# Shaping an antibody interface against a WGR domain

A methionine on a helix of the WGR domain-containing protein from Desulfovibrionaceae offers a long, flexible, nonpolar side chain amid largely polar neighbors. Our binder, an antibody Fv, covers this helix and the nearby loops.

Target sequence: MQDDAASPGWYPANQLVSGPIIQRLDQYIPAVQNDPDFLLSLPQYPRIALESPSASGGKFWLGVAMETGISVRWGKLGTKGTVKHIPITQCKNKNPVLELKHRLQSKMNNGYNIIPHETVVP

Starting binder: VH: EVQLVQSGAEVKKPGSSVKVSCKASGGTFKDYSISWVRQAPGQGLEWMGGIIIILGTANYAQKFQGRVTITADESTSTAYMELSSLRSEDTAVYYCARKSVVYTKDTPDFVSWGQGTLVTVSS VL: NFMLTQPHSVSESPGKTVTISCTRSSGSIGDVSVYWYQQRPGSAPTTVIYRFNKRPSGVPDRFSGSIDSSSNSASLTISGLKTEDEADYYCQSRDNPKKSWVFGGGTKLTVL

Structure prediction before any mutation:
Amino acid sequence: MQDDAASPGWYPANQLVSGPIIQRLDQYIPAVQNDPDFLLSLPQYPRIALESPSASGGKFWLGVAMETGISVRWGKLGTKGTVKHIPITQCKNKNPVLELKHRLQSKMNNGYNIIPHETVVP
Amino acid sequence: EVQLVQSGAEVKKPGSSVKVSCKASGGTFKDYSISWVRQAPGQGLEWMGGIIIILGTANYAQKFQGRVTITADESTSTAYMELSSLRSEDTAVYYCARKSVVYTKDTPDFVSWGQGTLVTVSS
Amino acid sequence: NFMLTQPHSVSESPGKTVTISCTRSSGSIGDVSVYWYQQRPGSAPTTVIYRFNKRPSGVPDRFSGSIDSSSNSASLTISGLKTEDEADYYCQSRDNPKKSWVFGGGTKLTVL
């Protein structure tokens, strides 16, 4: 069974959006290493919503960590964008949460900002 | 309501170092990046570098790479800029400025500036 | 590396409109954030435009920002000029490959 960033049921809440987001990812990284099914025990998969606004329309990036890997969705702000699943075998240390954190860091160093999920895609 | 308060003016000799502090109040310190910007007398603004607090990573302008170190202390909500091997041309007002990089519904994306710190480098 | 080029000075009468340009030498200015800052003599800068066209709370709506992709430039437009608008104005844009920011050279606005 797979959920991805395009799933409507996934968008309404992101408990990792606000100030402690890195701390929560850092807590989950060892938990996933110790229990491959840890993410299934959460009320929602951990997710990140990012934007980089600009006059040409700006860009968004969504990511969600699941037991099977990460699902990402990206594109021009205000569009549905492109969806892709990155399988766990392509995740850093085979850890979906570590992969999500790595991509968060890379995007923020490239001018993306963390945003509430409700401001990107309905 | 957001305020950045910088340390006081400094007079330094060539070859020494200066460390300027920037204490932030208002908002959640981790939600910002802090930039350091200098302005020599009669000149424009020059970006020196900055730190994304939540990542703990600093980036520097090429001109200052190797001479500038930018750090942050989350427990005191204070950012620091240290400039080494000072020369007379480093005489300037040094500003810290912060941008929101973690947005909430109530946190707009804009830049707040500190009051500036005059650093004078003279023999 | 790129430069942001602004006119050295502009002047206009109270009640009129002025536009300050900020031209980026390479890379699309429309693909990045653009900020505008006002600096009155002896004071720290303040932000008048963020995200290329947004105003912080407390900035009058007579300040506006825009992008012209054909000239690869940003513009700050101030309508209904007041004497208190006399200041230096700086644009700022991002260099994503270098993970850095670049300021324009600044424009002195005189209101006569």

Binder residues are labeled HC (heavy chain) or LC (light chain), unlabeled residues belong to the target, and numbering is sequential along each chain. Every structure and binding effect here comes from computation rather than experiment.

Initially, HC Ile52, Ile54, Leu55 and Val101 surround the target's Met108, while the third HC loop pairs backbones with Ile114. The LC meets Glu51, the loop from Pro53 to Ser56, and the helix end around Asn109. Each step mutates the current lead, the best design so far, and is compared with it.

## Step 1: LC p.Gly30Leu and LC p.Asn96Ser

Together, LC p.Gly30Leu and LC p.Asn96Ser are predicted to render the binder less potent at binding the target. LC Leu30 keeps glycine's backbone hydrogen bonds to Ser54, Ala55 and Ser56 and adds packing against Ala55. LC Ser96 still touches Asn110 and now bonds to its backbone. Nearby, LC Ser33 gains a hydrogen bond to the Pro53 backbone, while LC Asp31 loses its bond to Ser56. These contacts do not readily explain the decline, and neither mutation is kept.

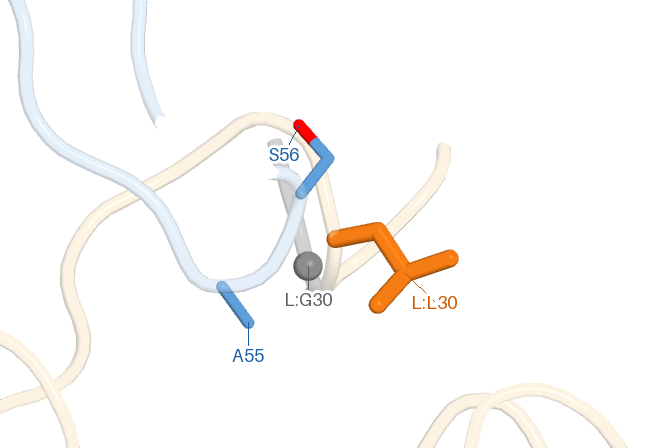
LC p.Gly30Leu beside Ala55 and Ser56, with the old residue gray, the new side chain orange and target residues blue. Only one of the repeated predictions is pictured each time, with dashes for its possible hydrogen bonds; the text counts only contacts that most of the models share.

## Step 2: HC p.Leu55Ile

Introduced into the binder, HC p.Leu55Ile improves predicted affinity. Both isomers rest against Gln105 and Met108 from the second HC loop. Since the partners are unchanged, branching closer to the backbone may simply fit the helix surface better. This variant becomes the current lead.

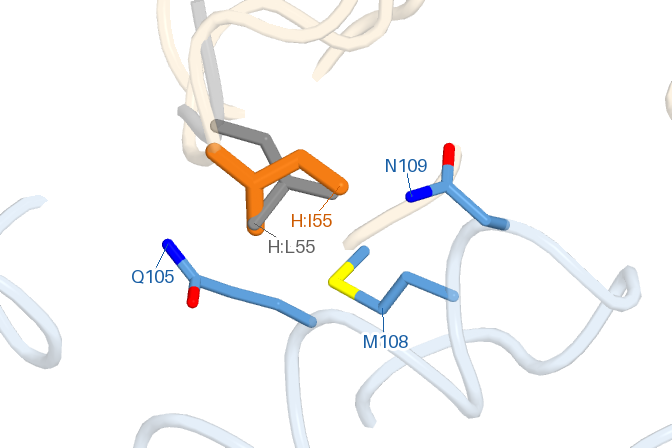
HC p.Leu55Ile with Gln105, Met108 and Asn109.

## Step 3: HC p.Thr57Ser

The HC p.Thr57Ser substitution enhances computed affinity. In the same loop, threonine leans against Asn109, whereas serine hydrogen-bonds to it. Removing the methyl group probably frees the hydroxyl to face the amide. The mutation is carried forward.

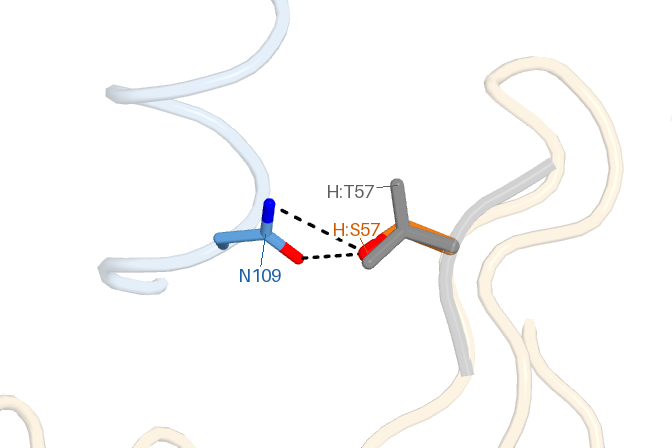
HC p.Thr57Ser beside Asn109.

## Step 4: HC p.Ile52Thr

Upon HC p.Ile52Thr, the complex is expected to form far less readily. Isoleucine nestles against Met108, but the smaller, more polar threonine hardly reaches it. The likely cost is lost nonpolar cover for the methionine, and HC Ile52 stays.

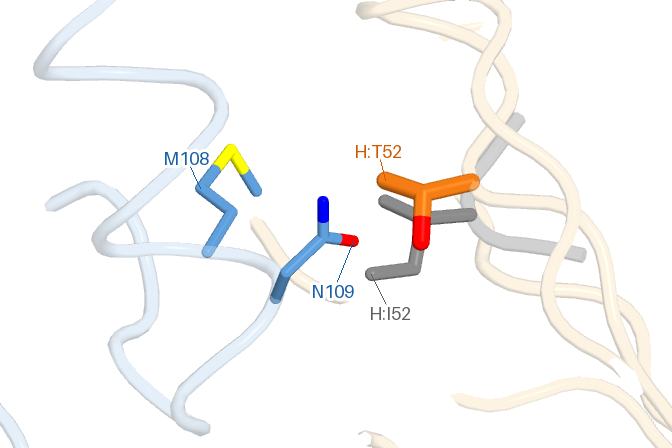
HC p.Ile52Thr near Met108 and Asn109.

## Step 5: LC p.Phe52His

LC p.Phe52His is predicted to leave the binder about as potent at binding as the current lead. Either ring, projecting from the second LC loop, lies against Ser54 and Ala55, suggesting that this spot tolerates some polarity. LC Val32 gains a backbone hydrogen bond with Ala55, while LC Asp31 releases Ser56 and LC Asn96 loses its packing against Asn110. The mutation is not adopted.

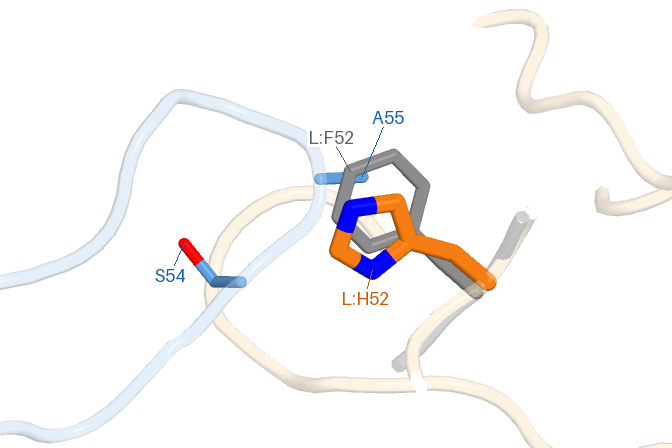
LC p.Phe52His with Ser54 and Ala55.

## Step 6: HC p.Val102Phe

Placed in the third HC loop, HC p.Val102Phe severely compromises modelled affinity. Both residues contact Ile114, so no lost partner explains the drop. The ring may be too bulky for a position whose neighbors both pair with the target backbone. Valine is retained.

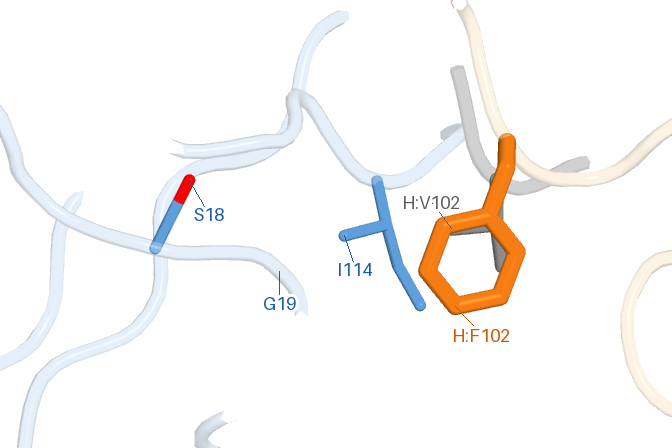
HC p.Val102Phe near Ser18, Gly19 and Ile114.

## Step 7: HC p.Ile55Leu and HC p.Tyr103Lys

Combining HC p.Ile55Leu with HC p.Tyr103Lys reduces predicted affinity. HC Leu55 still meets Gln105 and Met108. HC Lys103 preserves tyrosine's packing against Asn113 and Ile115 and its backbone bond with Ile114, but not its hydrogen bond to Asn113. HC Ser57 also loses its bond to Asn109. Undoing step 2 plausibly contributes, so lysine cannot be blamed alone. Both mutations are discarded.

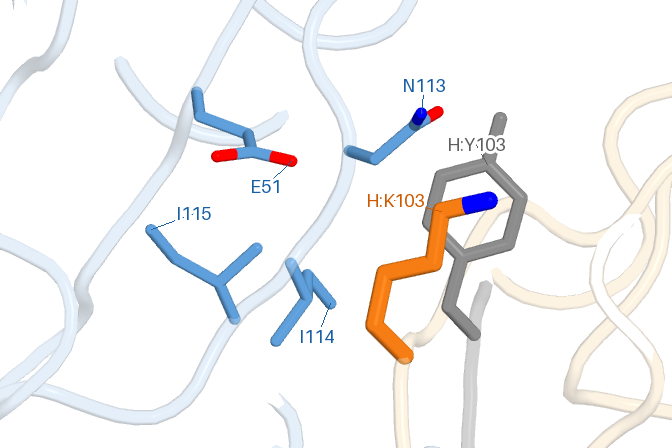
HC p.Tyr103Lys with Glu51, Asn113, Ile114 and Ile115.

## Step 8: LC p.Arg94Thr

With LC p.Arg94Thr, the modelled complex forms much less readily. Arginine extends from the third LC loop to touch Gly111 and hydrogen-bond to the Asn109 backbone. The variant cannot be placed reliably, so its contacts are unknown. Threonine is presumably too short to reach the helix end, where exposed carbonyls suit a positive donor. Arginine remains.

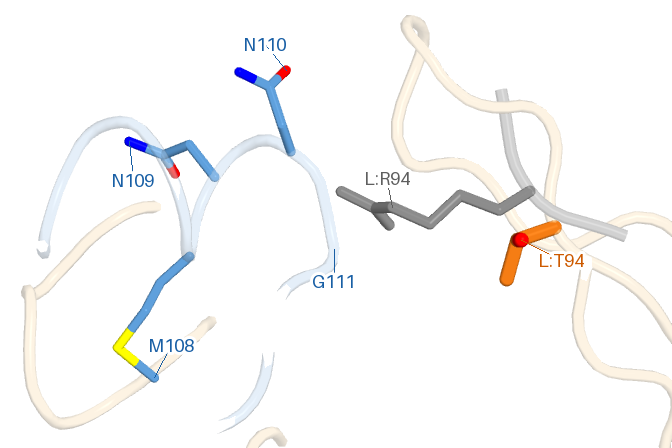
LC p.Arg94Thr near Met108, Asn109, Asn110 and Gly111.

## Step 9: HC p.Ser100Leu and HC p.Tyr103Leu

HC p.Ser100Leu and HC p.Tyr103Leu are together expected to render the binder more potent at binding. HC residue 100 only grazes Asn113, before and after. HC Leu103 maintains the packing against Asn113 and Ile115 and the backbone bond with Ile114. Tyrosine's hydrogen bond to Asn113 disappears, but HC Lys99 now supplies one.

That replacement, absent in step 7, may help, as may leucine's nonpolar match to Ile115. Neither mutation is tested alone, so the credit belongs to the pair, and both enter the current lead.

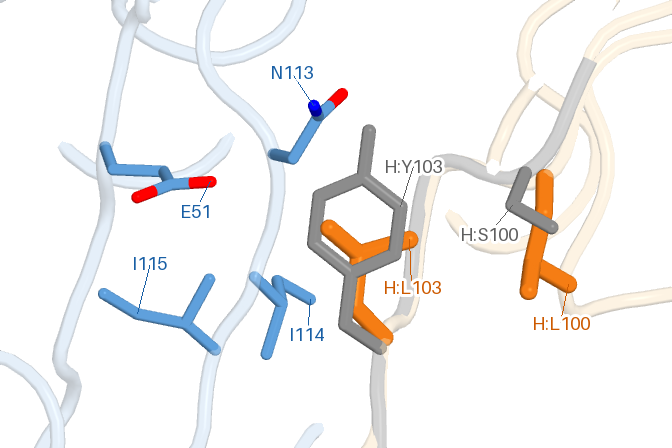
HC p.Tyr103Leu and HC p.Ser100Leu with Glu51, Asn113, Ile114 and Ile115.

## Step 10: HC p.Val101Ile

Introduced into the current lead, HC p.Val101Ile gives a lower computed affinity. Packing against Met108 and the backbone bond with Ile114 both persist, leaving the cause unclear. The extra carbon may crowd an already snug fit, and valine is kept.

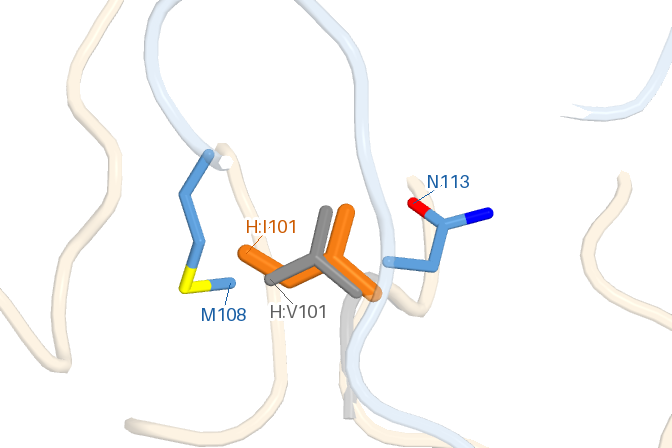
HC p.Val101Ile beside Met108 and Asn113.

## Step 11: HC p.Ile52Trp

The HC p.Ile52Trp substitution sharply reduces predicted affinity. Despite its size, tryptophan only brushes Met108, where isoleucine fits closely. A new hydrogen bond from the HC Ile55 backbone to Gln105 evidently fails to compensate. Taken with step 4, this suggests that the position needs a matching shape as well as nonpolar character. The mutation is dropped.

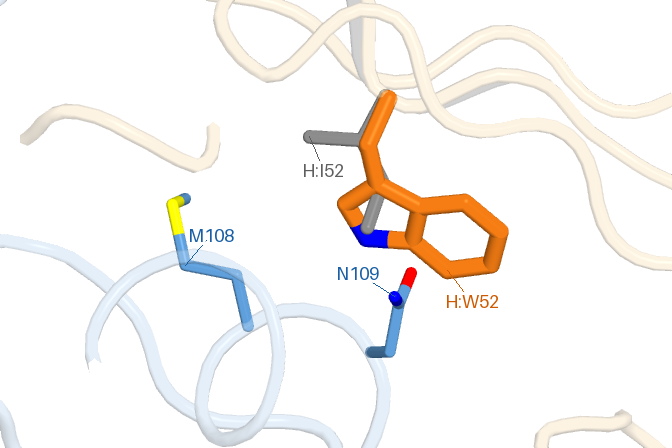
HC p.Ile52Trp near Met108 and Asn109.

## Step 12: LC p.Asn96Asp

Upon LC p.Asn96Asp, the complex is predicted to form about as readily. In the current lead, this asparagine merely skims Asn110 and Gly111, and aspartate likewise skims Asn110. Such a peripheral charge can probably remain hydrated at little cost. The current lead stands.

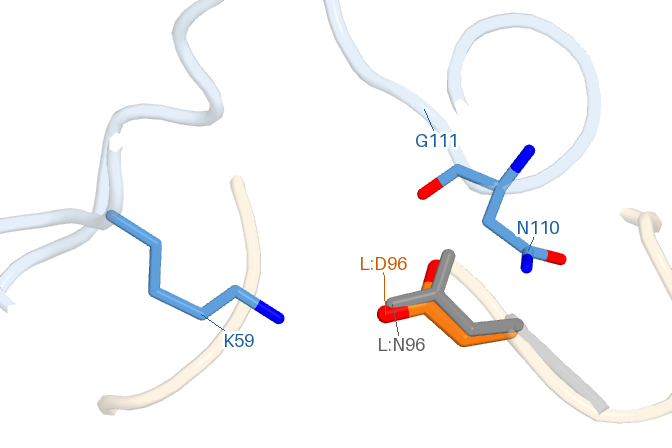
LC p.Asn96Asp with the target's Lys59, Asn110 and Gly111.

## Step 13: HC p.Lys105Tyr

HC p.Lys105Tyr is expected to leave binding potency about the same. Lysine, in the third HC loop, makes glancing contact with Pro116, whereas tyrosine settles against Thr119. Packing at this rim may bury too little surface to matter, and the mutation is not retained.

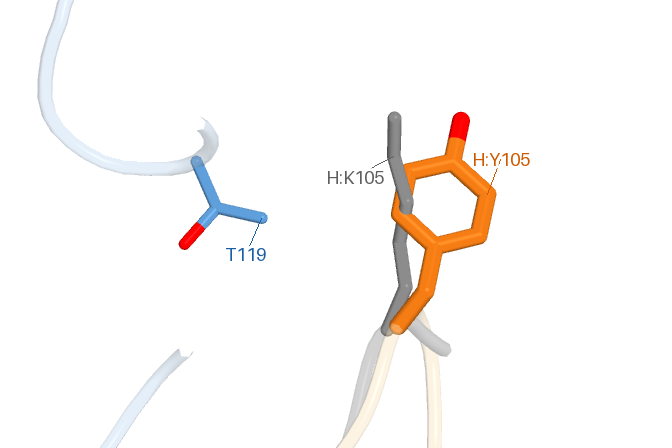
HC p.Lys105Tyr beside Thr119.

## Step 14: HC p.Lys30Gly and LC p.Asp31Phe

Introduced together, HC p.Lys30Gly and LC p.Asp31Phe roughly conserve modelled affinity. HC residue 30 has no persistent target contact in either form. LC Phe31 trades aspartate's hydrogen bond to Ser56 for faint contact with Pro53 and Ser54. LC Gly30 loses its backbone bonds to Ser54 and Ser56, while LC Asn96 gains a bond to the Asn110 backbone. Either the changes offset each other or the bonds to these serines contribute little. Neither mutation is carried forward.

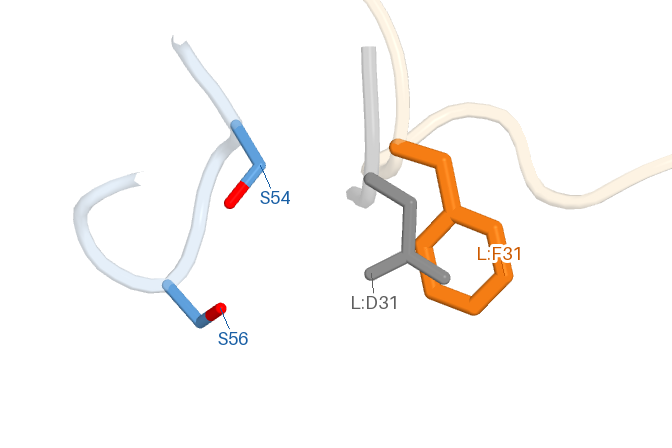
LC p.Asp31Phe near Ser54 and Ser56.

## Step 15: HC p.Val102Leu and LC p.Asn96Val

The paired HC p.Val102Leu and LC p.Asn96Val substitutions greatly reduce computed affinity. HC Leu102 keeps valine's contact with Ile114 and also reaches Ser18. LC Val96 presses against Asn110, which asparagine scarcely meets, while LC Arg94 loses its packing against Gly111. Crowding at HC position 102 would agree with step 6, but disturbing the arginine could also matter, and the effects cannot be separated. The current lead is unchanged.

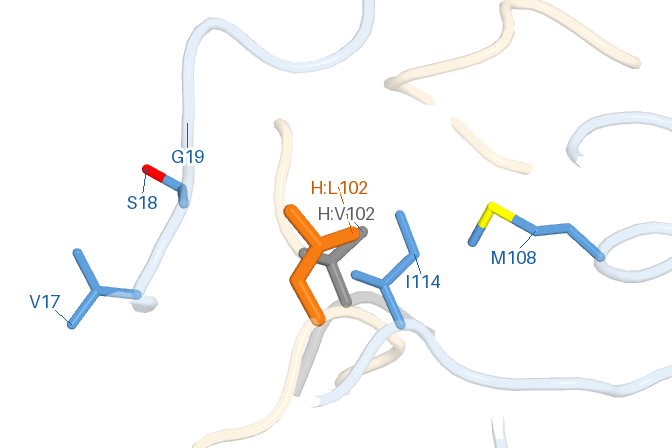
HC p.Val102Leu with Val17, Ser18, Gly19, Met108 and Ile114.

## The resulting design

The best design overall comes from step 9 and carries HC p.Leu55Ile, p.Thr57Ser, p.Ser100Leu and p.Tyr103Leu with the original LC. Its interface is confidently modelled, and its predicted binding is far better than that of the starting design.

Final sequence: VH: EVQLVQSGAEVKKPGSSVKVSCKASGGTFKDYSISWVRQAPGQGLEWMGGIIIIIGSANYAQKFQGRVTITADESTSTAYMELSSLRSEDTAVYYCARKLVVLTKDTPDFVSWGQGTLVTVSS VL: NFMLTQPHSVSESPGKTVTISCTRSSGSIGDVSVYWYQQRPGSAPTTVIYRFNKRPSGVPDRFSGSIDSSSNSASLTISGLKTEDEADYYCQSRDNPKKSWVFGGGTKLTVL

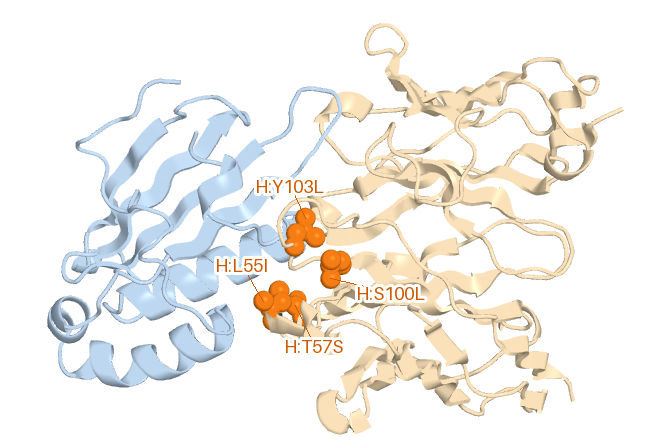
The final complex, with the target pale blue, the binder pale orange and side chains that differ from the start as orange spheres.

## What this target wants from a binder

Around Met108, the predictions favor closely fitted, branched aliphatic side chains: isoleucine at HC 52 and 55 and valine at HC 101, alongside the untested HC Ile54. Along Asn113 to Ile115, they favor backbone pairing with Ile114, a compact valine at HC 102, and leucines at HC 100 and 103 taken together.

The preferred polar contacts at Asn109 come from a small hydroxyl at HC 57 and a long, positive donor at LC 94. The final model also links HC Asn59 to Asn109, HC Lys99 and HC Asp109 to Asn113, and LC Arg51 to Glu51 through a salt bridge, although none of these binder residues is varied.

The predictions argue against making HC 52 small and polar or bulky and aromatic, enlarging HC 101 or 102, and shortening LC Arg94. Rim changes such as histidine at LC 52, aspartate at LC 96 or tyrosine at HC 105 offer no clear computed gain, suggesting that fit at the center matters more than added contact at the edge.